Side-chain substitutions in a nanobody against glutathione S-transferase D1

The target is glutathione S-transferase D1, an insect detoxification enzyme. The site is a patch of helix and loop that mixes exposed hydrophobic side chains with polar and charged ones.

Target sequence: MDFYYIIESAPCRSILMLAQSLGVELNRKILSLKNGEHLTPEFLKINPQHTIPTLVDNGHSIWESRAILIYLAEAYGKDDSLYPKCPKKRAVVNQRLFFDLNLYGCFGDYYYPVARDKQTPVPERLTKLEGQLEFLNTFLDGQTYAANDSLSIADFTLFASVTTFAICDIDLSKYPNIVRWLENLSKTLPGADENQKGCELMKVYFK

Starting nanobody (VHH) sequence: EVQLVESGGGLVQAGGSLRLSCVASGITIGNDPMAWYRQPPGNERDWVATIEGGRLMYADSVKGRFTVSRDNAKNTLYLQMNSLEPEDTATYYCWDVRHRIWGQGTLVTVSS

A model of the two together, with the target as the first chain:
């Protein structure tokens, strides 16, 4: 299946890690955002929203990283452990997926005007991001994993997001549950090393 | 009803300058991602430049010589081409990403 991505993108890296965990082969296709490759007539036939990540599986196009995570877990998981069928457990995983969408949005609102557009940091935007990190730290209190205290697709998307924050100089030291969770997943999550390399490339992406 | 019309092409000597216009009708281009492509004689269309919001992107072959811009009051995309070379000879096309439409093209010929 074709996977359109850049390694610098946290949403893209979450898919790379899940694919490794599932034993799913991806035909990796780098799509340069800097050269407008996402805006070509050819790519618009695949994804009219012109975003990455985008997955094509037997002619079926899927975009939105969190929708791709769900699709891969349901279509290629050996069991339901990463995306439970139980409604109560599934609802918590979904809750964390939408939480991560907002969390990463807060990071983007703070980081990209500074890094890409060379603007002065806006302290209120950092405060909003830190408020979301406080919630994540609360979700991890007394738990090993972000949802239902078992590894799920929520951990993949949140790990990609939060490791990006760390390399981009967001201070995580005041969130001890997040620090513990990051240390655990850095050792245990398939593809964590490649995720770290992508974070390092993200740090210099706008230079 | 929705249409992009390029103009401003013509014959120019090497080292010269030319400004291409792409006027949209039936839509408001606003902040749509838009691009210029060119098709040299006997070749495929090549990407030239893209404008996406406030971001300007250029093919390596035109960096420093070409500038893409837009005027929302005139609903028009521009390509300012300076220091033209014979290799810039092509039909130039305007592309609106959101509506997935091409203009009809305007021919630029650069003589040595």
């Amino acid at each position: 299946m074709d996977f359109y991505y850049i390694i610098e993108s946290a949403p893209c890296r979450s898919i790379l890690m899940l694919a490794q965990s599932l034993g799913v082969e991806l035909n990796r296709k780098i799509l340069s955002l800097k050269n407008g490759e996402h805006l070509t007539p050819e790519f618009l036939k695949i994804n009219p929203q012109h975003t990455i990540p985008t997955l094509v599986d037997n002619g079926h196009s899927i975009w939105e990283s969190r929708a791709i995570l769900i699709y891969l877990a349901e279509a290629y998981g050996k069991d339901d452990s990463l995306y439970p069928k139980c409604p109560k457990k599934r609802a918590v995983v979904n809750q964390r997926l939408f939480f991560d969408l907002n969390l990463y949005g807060c990071f983007g609102d703070y980081y990209y005007p500074v890094a890409r557009d060379k603007q002065t940091p806006v302290p209120e935007r950092l405060t909003k991001l830190e408020g979301q990190l406080e919630f994540l730290n609360t979700f991890l209190d007394g738990q090993t994993y972000a949802a239902n205290d078992s590894l799920s697709i929520a951990d993949f998307t949140l790990f990609a997001s939060v490791t990006t924050f760390a390399i981009c100089d967001i201070d995580l030291s005041k969130y001890p549950n997040i620090v513990r969770w990051l240390e655990n997943l850095s050792k245990t999550l398939p593809g964590a090393d490649e995720n770290q390399k992508g974070c390092e490339l993200m740090k210099v992406y706008f230079k | 009803e929705v249409q992009l019309v390029e103009s401003g092409g013509g014959l120019v000597q090497a080292g010269g300058s030319l400004r291409l216009s792409c006027v949209a009708s039936g839509i408001t281009i606003g902040n749509d991602p838009m691009a210029w492509y060119r098709q040299p004689p006997g070749n495929e269309r090549d990407w030239v430049a893209t404008i996406e919001g406030g971001r300007l992107m250029y093919a390596d072959s035109v960096k420093g010589r070409f500038t893409v811009s837009r005027d929302n009051a005139k609903n028009t995309l521009y390509l300012q081409m300076n220091s033209l070379e014979p290799e810039d000879t092509a039909t130039y096309y305007c592309w609106d990403v959101r509506h997935r439409i091409w203009g009809q093209g305007t021919l630029v010929t650069v003589s040595s």

Every structure and binding outcome here comes from computation, not from experiment. Residues are numbered sequentially along each chain, not by an antibody scheme.

At the start, the binder's CDR3 loop covers target Leu39, Pro41 and Leu44, helped by Pro33 in CDR1 and Trp102 in the framework. CDR2 meets target Lys34, Leu39 and Arg116, and framework Trp47 rests on target Asn35. Each variant is built on the baseline, the best binder so far, and compared with it.

Variant 1. The substitution p.Pro33Leu replaces the CDR1 proline that rests on target Leu39. The variant is annotated as sharply lowering predicted affinity, and the baseline stays. No reliable bound arrangement emerges, so there are no new contacts to read. Proline is compact and restrains the backbone, and leucine may be too large or too flexible here.

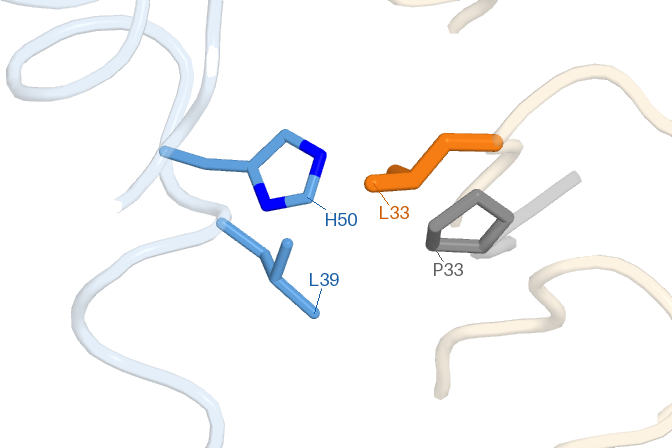
Binder p.Pro33Leu beside target Leu39 and His50, with the old side chain gray, the new one orange and target residues blue. Here and below, any dashes link polar atoms that lie close in one sampled model; the text follows the consensus of the predictions, so the two can differ.

Variant 2. Here p.Pro33Val alters the same contact with target Leu39, and p.Arg100His replaces a CDR3 arginine lying against target Leu44. Probably, by this prediction, the pair leaves the binder holding the target far less tightly, and it is dropped. The binder's placement is uncertain, and either the lost proline ring or the shorter reach of histidine could be responsible.

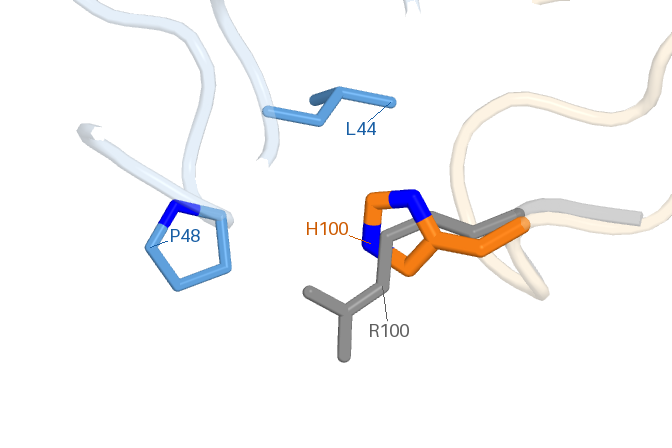
Binder p.Arg100His near target Leu44 and Pro48, overlaid on the earlier pose.

Variant 3. In CDR2, p.Thr50Trp enlarges a residue that grazes target Leu39, while p.Arg55Asp reverses a positive charge lying against target Arg116. The computed consequence is that binding worsens greatly, so neither is kept. No dependable complex is found. Aspartate should in principle suit a neighboring arginine, but a bulky tryptophan might crowd the interface, and the two effects cannot be separated.

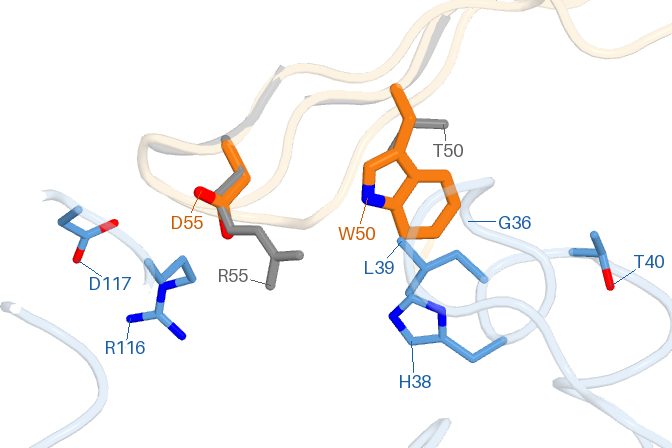
Binder p.Thr50Trp and p.Arg55Asp with target His38, Leu39, Arg116 and Asp117, overlaid on the earlier pose.

Variant 4. The substitutions p.Arg55Gln and p.Met57Leu change CDR2 residues touching target Arg116 and Lys34, respectively, and p.Val97Leu changes a CDR3 contact with target Leu39 and Leu44. As far as predicted binding goes, the set is highly detrimental, and it is discarded. The nanobody cannot be placed with confidence. Even conservative exchanges alter shape, which may matter in a close fit.

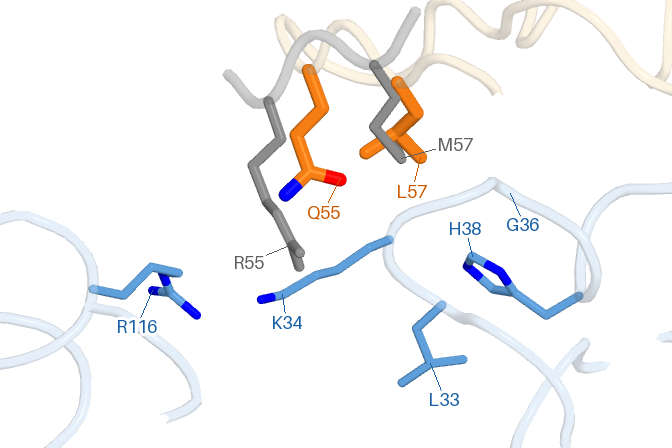
Binder p.Met57Leu and p.Arg55Gln near target Leu33, Lys34, His38 and Arg116.

Variant 5. This variant combines p.Met57Gln, at the contact with target Lys34, and p.Trp95Leu. Trp95 in CDR3 lies against target Pro41 and Leu44 and hydrogen-bonds to the backbone of target Leu39. The pair is evaluated for binding, and the computed call is strongly unfavorable, leaving the baseline unchanged. With no trustworthy structure, loss of the broad aromatic surface is only one possible cause.

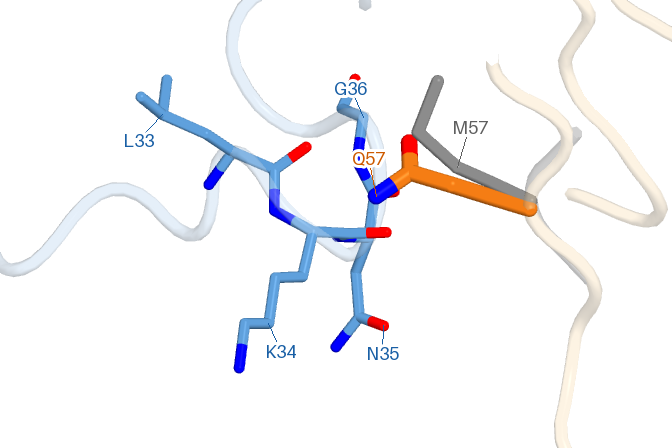
Binder p.Met57Gln beside target Leu33, Lys34 and Asn35, overlaid on the earlier pose.

Variant 6. Both p.Trp95Met and p.Val97Ile alter the CDR3 surface covering target Leu39, Pro41 and Leu44. When binding is assessed, the variant is predicted to bind much less strongly than the baseline, and it is set aside. Its bound position is unresolved. Both new residues are hydrophobic, which suggests that the patch needs a particular shape as well as a nonpolar partner.

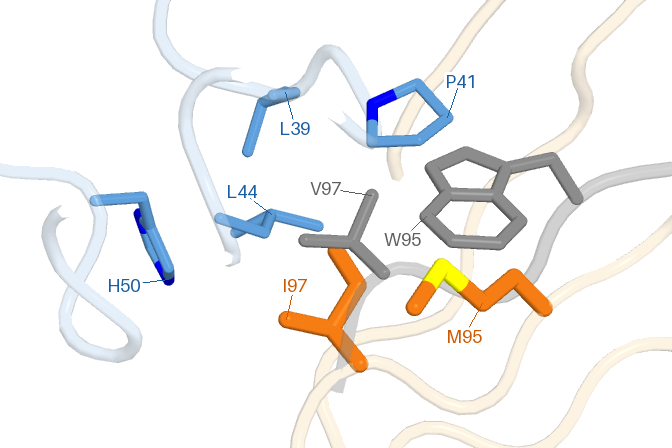
Binder p.Val97Ile and p.Trp95Met with target Leu39, Pro41, Leu44 and His50.

Variant 7. Here p.Thr50Lys puts a charge where threonine brushes target Leu39, and p.Val97Pro replaces the valine on target Leu39 and Leu44. The variant is annotated as greatly lowering modelled affinity and is not retained. No convincing complex results. Lysine could be costly to bury beside a leucine, or proline could distort CDR3.

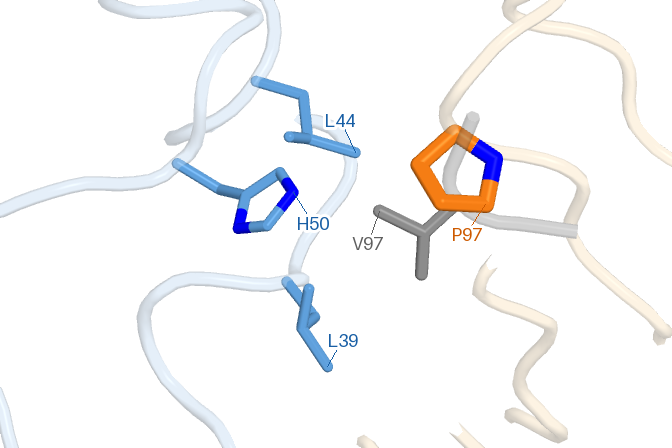
Binder p.Val97Pro near target Leu39, Leu44 and His50.

Variant 8. On its own, p.Arg100Glu reverses the charge of the residue lying against target Leu44. It is expected to leave the binder attached far less tightly, so arginine stays. The new contacts cannot be established. Arginine presumably meets the leucine with the nonpolar part of its side chain, and glutamate may bring a negative charge too close to that surface.

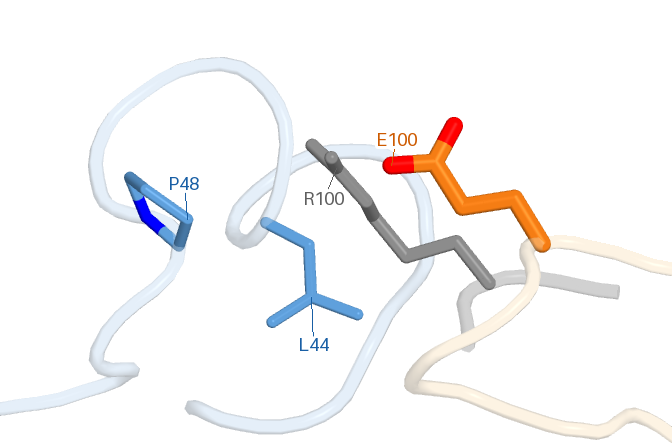
Binder p.Arg100Glu beside target Leu44 and Pro48.

Variant 9. The substitution p.Trp95Glu removes the ring that covers target Pro41 and Leu44 and hydrogen-bonds to target Leu39. The predicted consequence is that binding worsens severely, and the baseline stands. Although no reliable pose is available, the loss belongs to this position alone. A small, charged side chain is probably a poor cover for a hydrophobic patch.

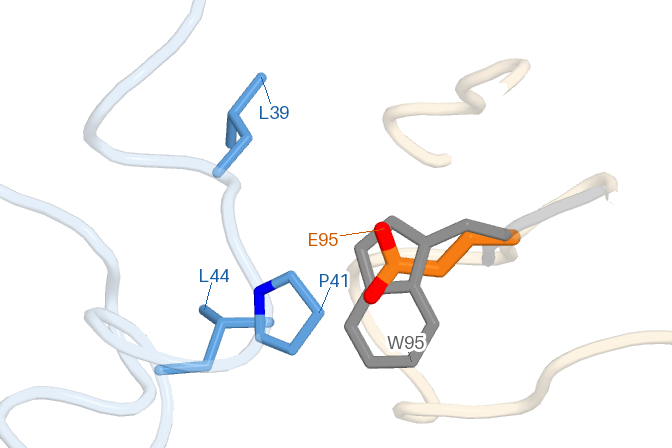
Binder p.Trp95Glu with target Leu39, Pro41 and Leu44, overlaid on the earlier pose.

Variant 10. With p.Arg100Gly, the side chain touching target Leu44 is removed altogether. For modelled binding this is very detrimental, and it is rejected. The binder finds no well-defined position. Glycine offers no side chain for packing and may also loosen CDR3.

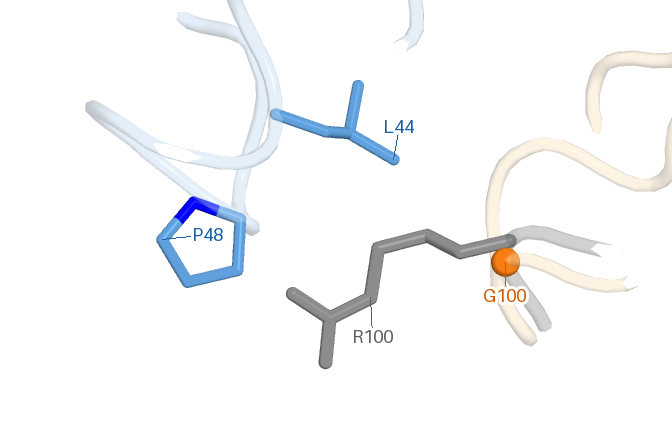
Binder p.Arg100Gly near target Leu44 and Pro48.

Variant 11. Together, p.Trp95Pro, p.Val97Asn and p.Arg100Ile rewrite the CDR3 face that meets target Leu39, Pro41 and Leu44. On evaluation, the predicted effect on binding is strongly unfavorable, and none is carried forward. The complex is too uncertain to interpret, though losing an aromatic ring while making a hydrophobic contact polar could plausibly undo the fit.

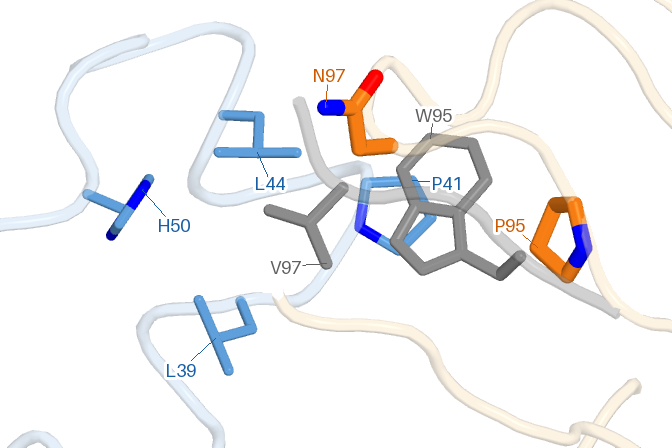
Binder p.Val97Asn and p.Trp95Pro with target Leu39, Pro41 and Leu44, overlaid on the earlier pose.

Variant 12. The substitution p.Arg55Trp replaces the CDR2 arginine that sits against the like-charged target Arg116. The variant is predicted to bind more strongly than the baseline and takes its place. Binder Trp55 lies against target Leu33, Lys34 and Tyr205. The gain probably reflects relief of charge repulsion together with a broad ring that suits leucine, tyrosine and the hydrocarbon stem of lysine.

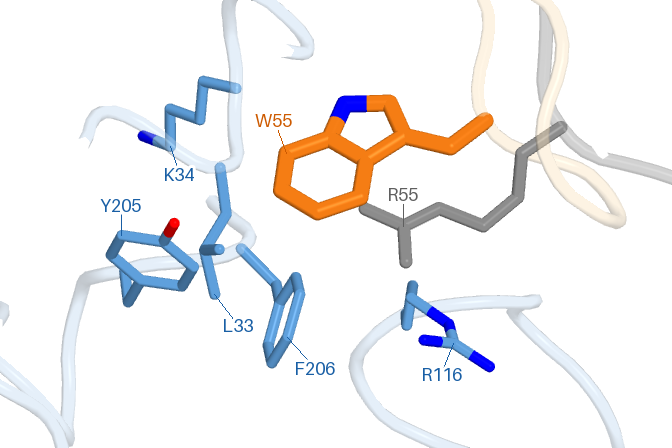
Binder p.Arg55Trp among target Leu33, Lys34, Arg116, Tyr205 and Phe206.

Variant 13. In CDR2, p.Thr50Ser and p.Tyr58Pro change residues that only skim target Leu39 and Asn35, respectively. The variant is annotated as enhancing predicted affinity and becomes the baseline. Binder Ser50 still just grazes target Leu39, and binder Pro58 makes no lasting contact. The contacts do not explain the gain, and neither substitution can be credited alone.

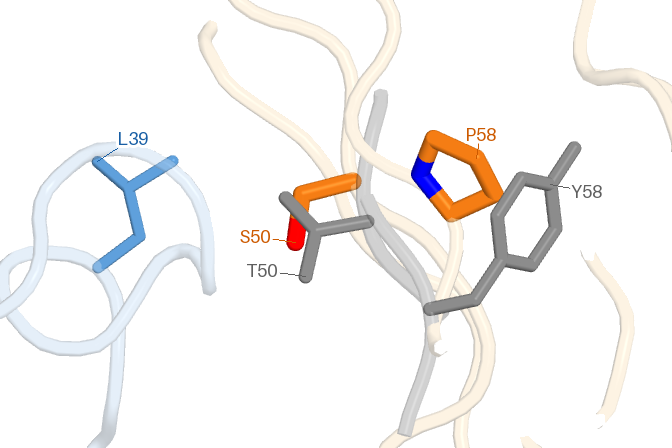
Binder p.Thr50Ser and p.Tyr58Pro with target Leu39.

Variant 14. Here p.Ile29Leu changes a CDR1 residue with no regular target contact, p.Ser50Thr restores threonine at the edge of target Leu39, and p.Trp95Phe shrinks the ring on target Pro41 and Leu44. Probably, as modelled, these leave the binder holding much less tightly, so the baseline stays. Binder Leu29 remains out of contact, while binder Thr50 presses on target Leu39. Binder Phe95 keeps the ring's packing but loses the hydrogen bond to the target Leu39 backbone. These observations do not single out a cause.

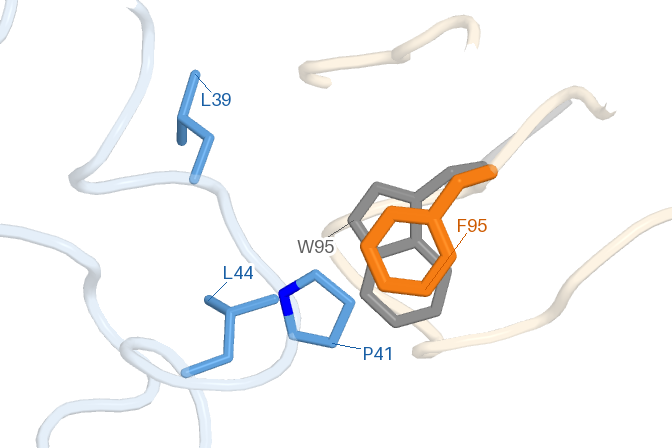
Binder p.Trp95Phe beside target Leu39, Pro41 and Leu44.

Variant 15. The substitution p.Pro58Tyr restores tyrosine at a position out of steady contact, p.Trp95Phe again changes the ring on target Pro41 and Leu44, and p.Arg100Gln neutralizes the residue on target Leu44. The computed consequence is that binding improves, and all three enter the baseline. Binder Tyr58 makes no stable contact, while Phe95 and Gln100 preserve their predecessors' packing. The tryptophan's hydrogen bond is thus dispensable in this setting, suggesting that the loss in variant 14 depends on the residues accompanying phenylalanine.

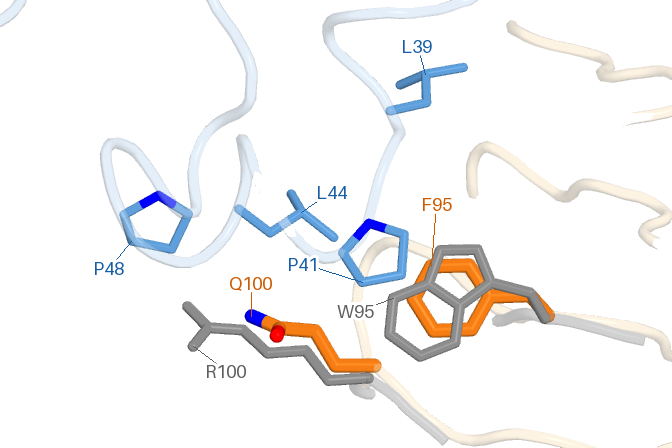
Binder p.Trp95Phe and p.Arg100Gln with target Leu39, Pro41, Leu44 and Pro48.

Variant 16. Here p.Met57Leu alters the contact with target Lys34, p.Phe95Tyr adds a hydroxyl to the ring on target Pro41 and Leu44, and p.Val97Asp replaces a valine now touching target Leu39, Leu44 and His50. As far as predicted binding goes, the set is highly detrimental and is dropped. No credible pose emerges. A charge between the target's leucines is a reasonable suspect, but it is not tested alone.

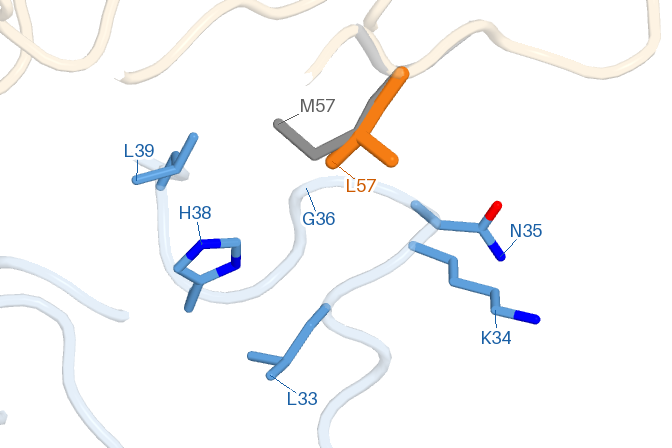
Binder p.Met57Leu near target Leu33, Lys34, Asn35 and His38, overlaid on the earlier pose.

Variant 17. With p.Gly54Arg, a long positive side chain replaces a CDR2 glycine that scarcely reaches target Asp117. Its effect on binding is evaluated, and the computed call is roughly neutral, so glycine stays. Binder Arg54 rests against target Asp117, but no salt bridge is seen. The added contact may only offset the cost of restraining a flexible side chain.

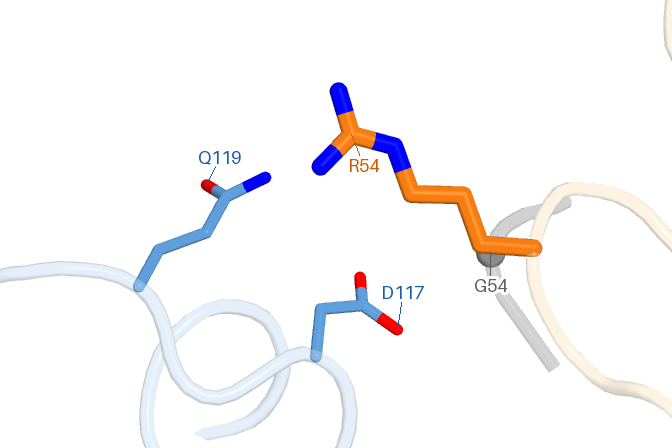
Binder p.Gly54Arg beside target Asp117 and Gln119.

Variant 18. The substitution p.Pro33Phe enlarges the residue on target Leu39, p.Trp55Asn removes the ring now lying on target Leu33, Lys34 and Arg116, and p.Met57Thr shortens another contact with target Lys34. The variant is predicted to bind far less strongly than the baseline and is discarded. Its placement is unreliable, and crowding at CDR1 or lost packing at CDR2 could each contribute.

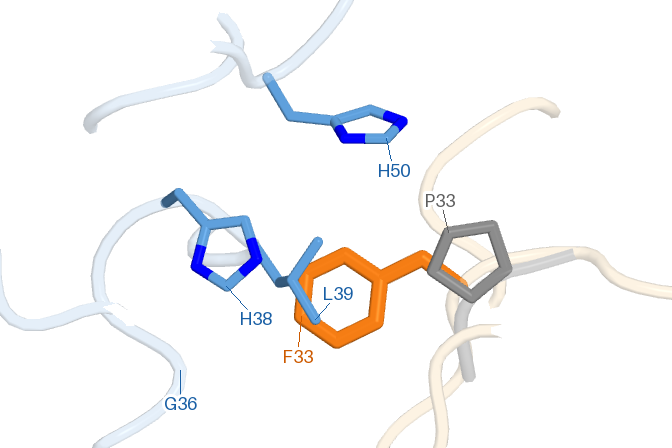
Binder p.Pro33Phe near target His38, Leu39 and His50, overlaid on the earlier pose.

The best design overall is variant 15, which differs from the start by p.Thr50Ser, p.Arg55Trp, p.Trp95Phe and p.Arg100Gln. Its predicted binding is far better than that of the starting nanobody, although confidence in the modelled interface is only moderate.

Final sequence: EVQLVESGGGLVQAGGSLRLSCVASGITIGNDPMAWYRQPPGNERDWVASIEGGWLMYADSVKGRFTVSRDNAKNTLYLQMNSLEPEDTATYYCFDVRHQIWGQGTLVTVSS

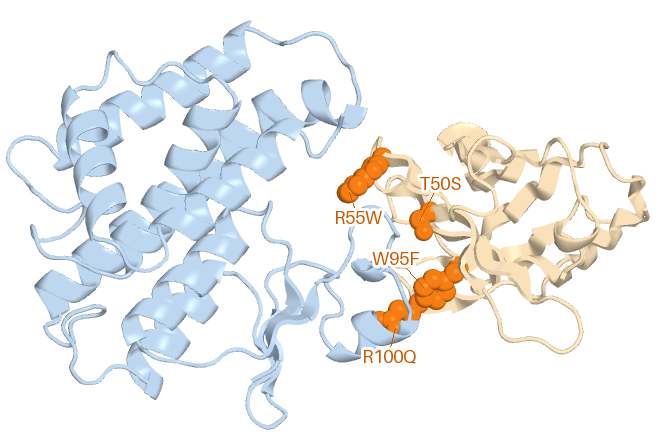
The whole final complex, with the target pale blue, the binder pale orange and the side chains that differ from the start as orange spheres.

The predictions favor a closely fitted, uncharged cover for target Leu39, Pro41 and Leu44. On the binder, that means phenylalanine or tryptophan at 95, compact proline at 33 and valine at 97, though valine is only ever replaced alongside other residues. Position 100 suits a side chain that can lie along target Leu44, such as glutamine or arginine. Framework Trp47 and Trp102 flank the interface at target Asn35 and Pro41, and binder Glu52 hydrogen-bonds to target His38, but their importance is untested.

In CDR2, the clearest preference is for tryptophan over arginine at 55, facing target Leu33, Lys34 and Arg116. The favored design also has methionine at 57 and serine at 50, on evidence from combined substitutions only. The predictions argue against leucine at binder position 33, glutamate at 95 or 100, and glycine at 100, and they give no reason to add a positive charge at 54.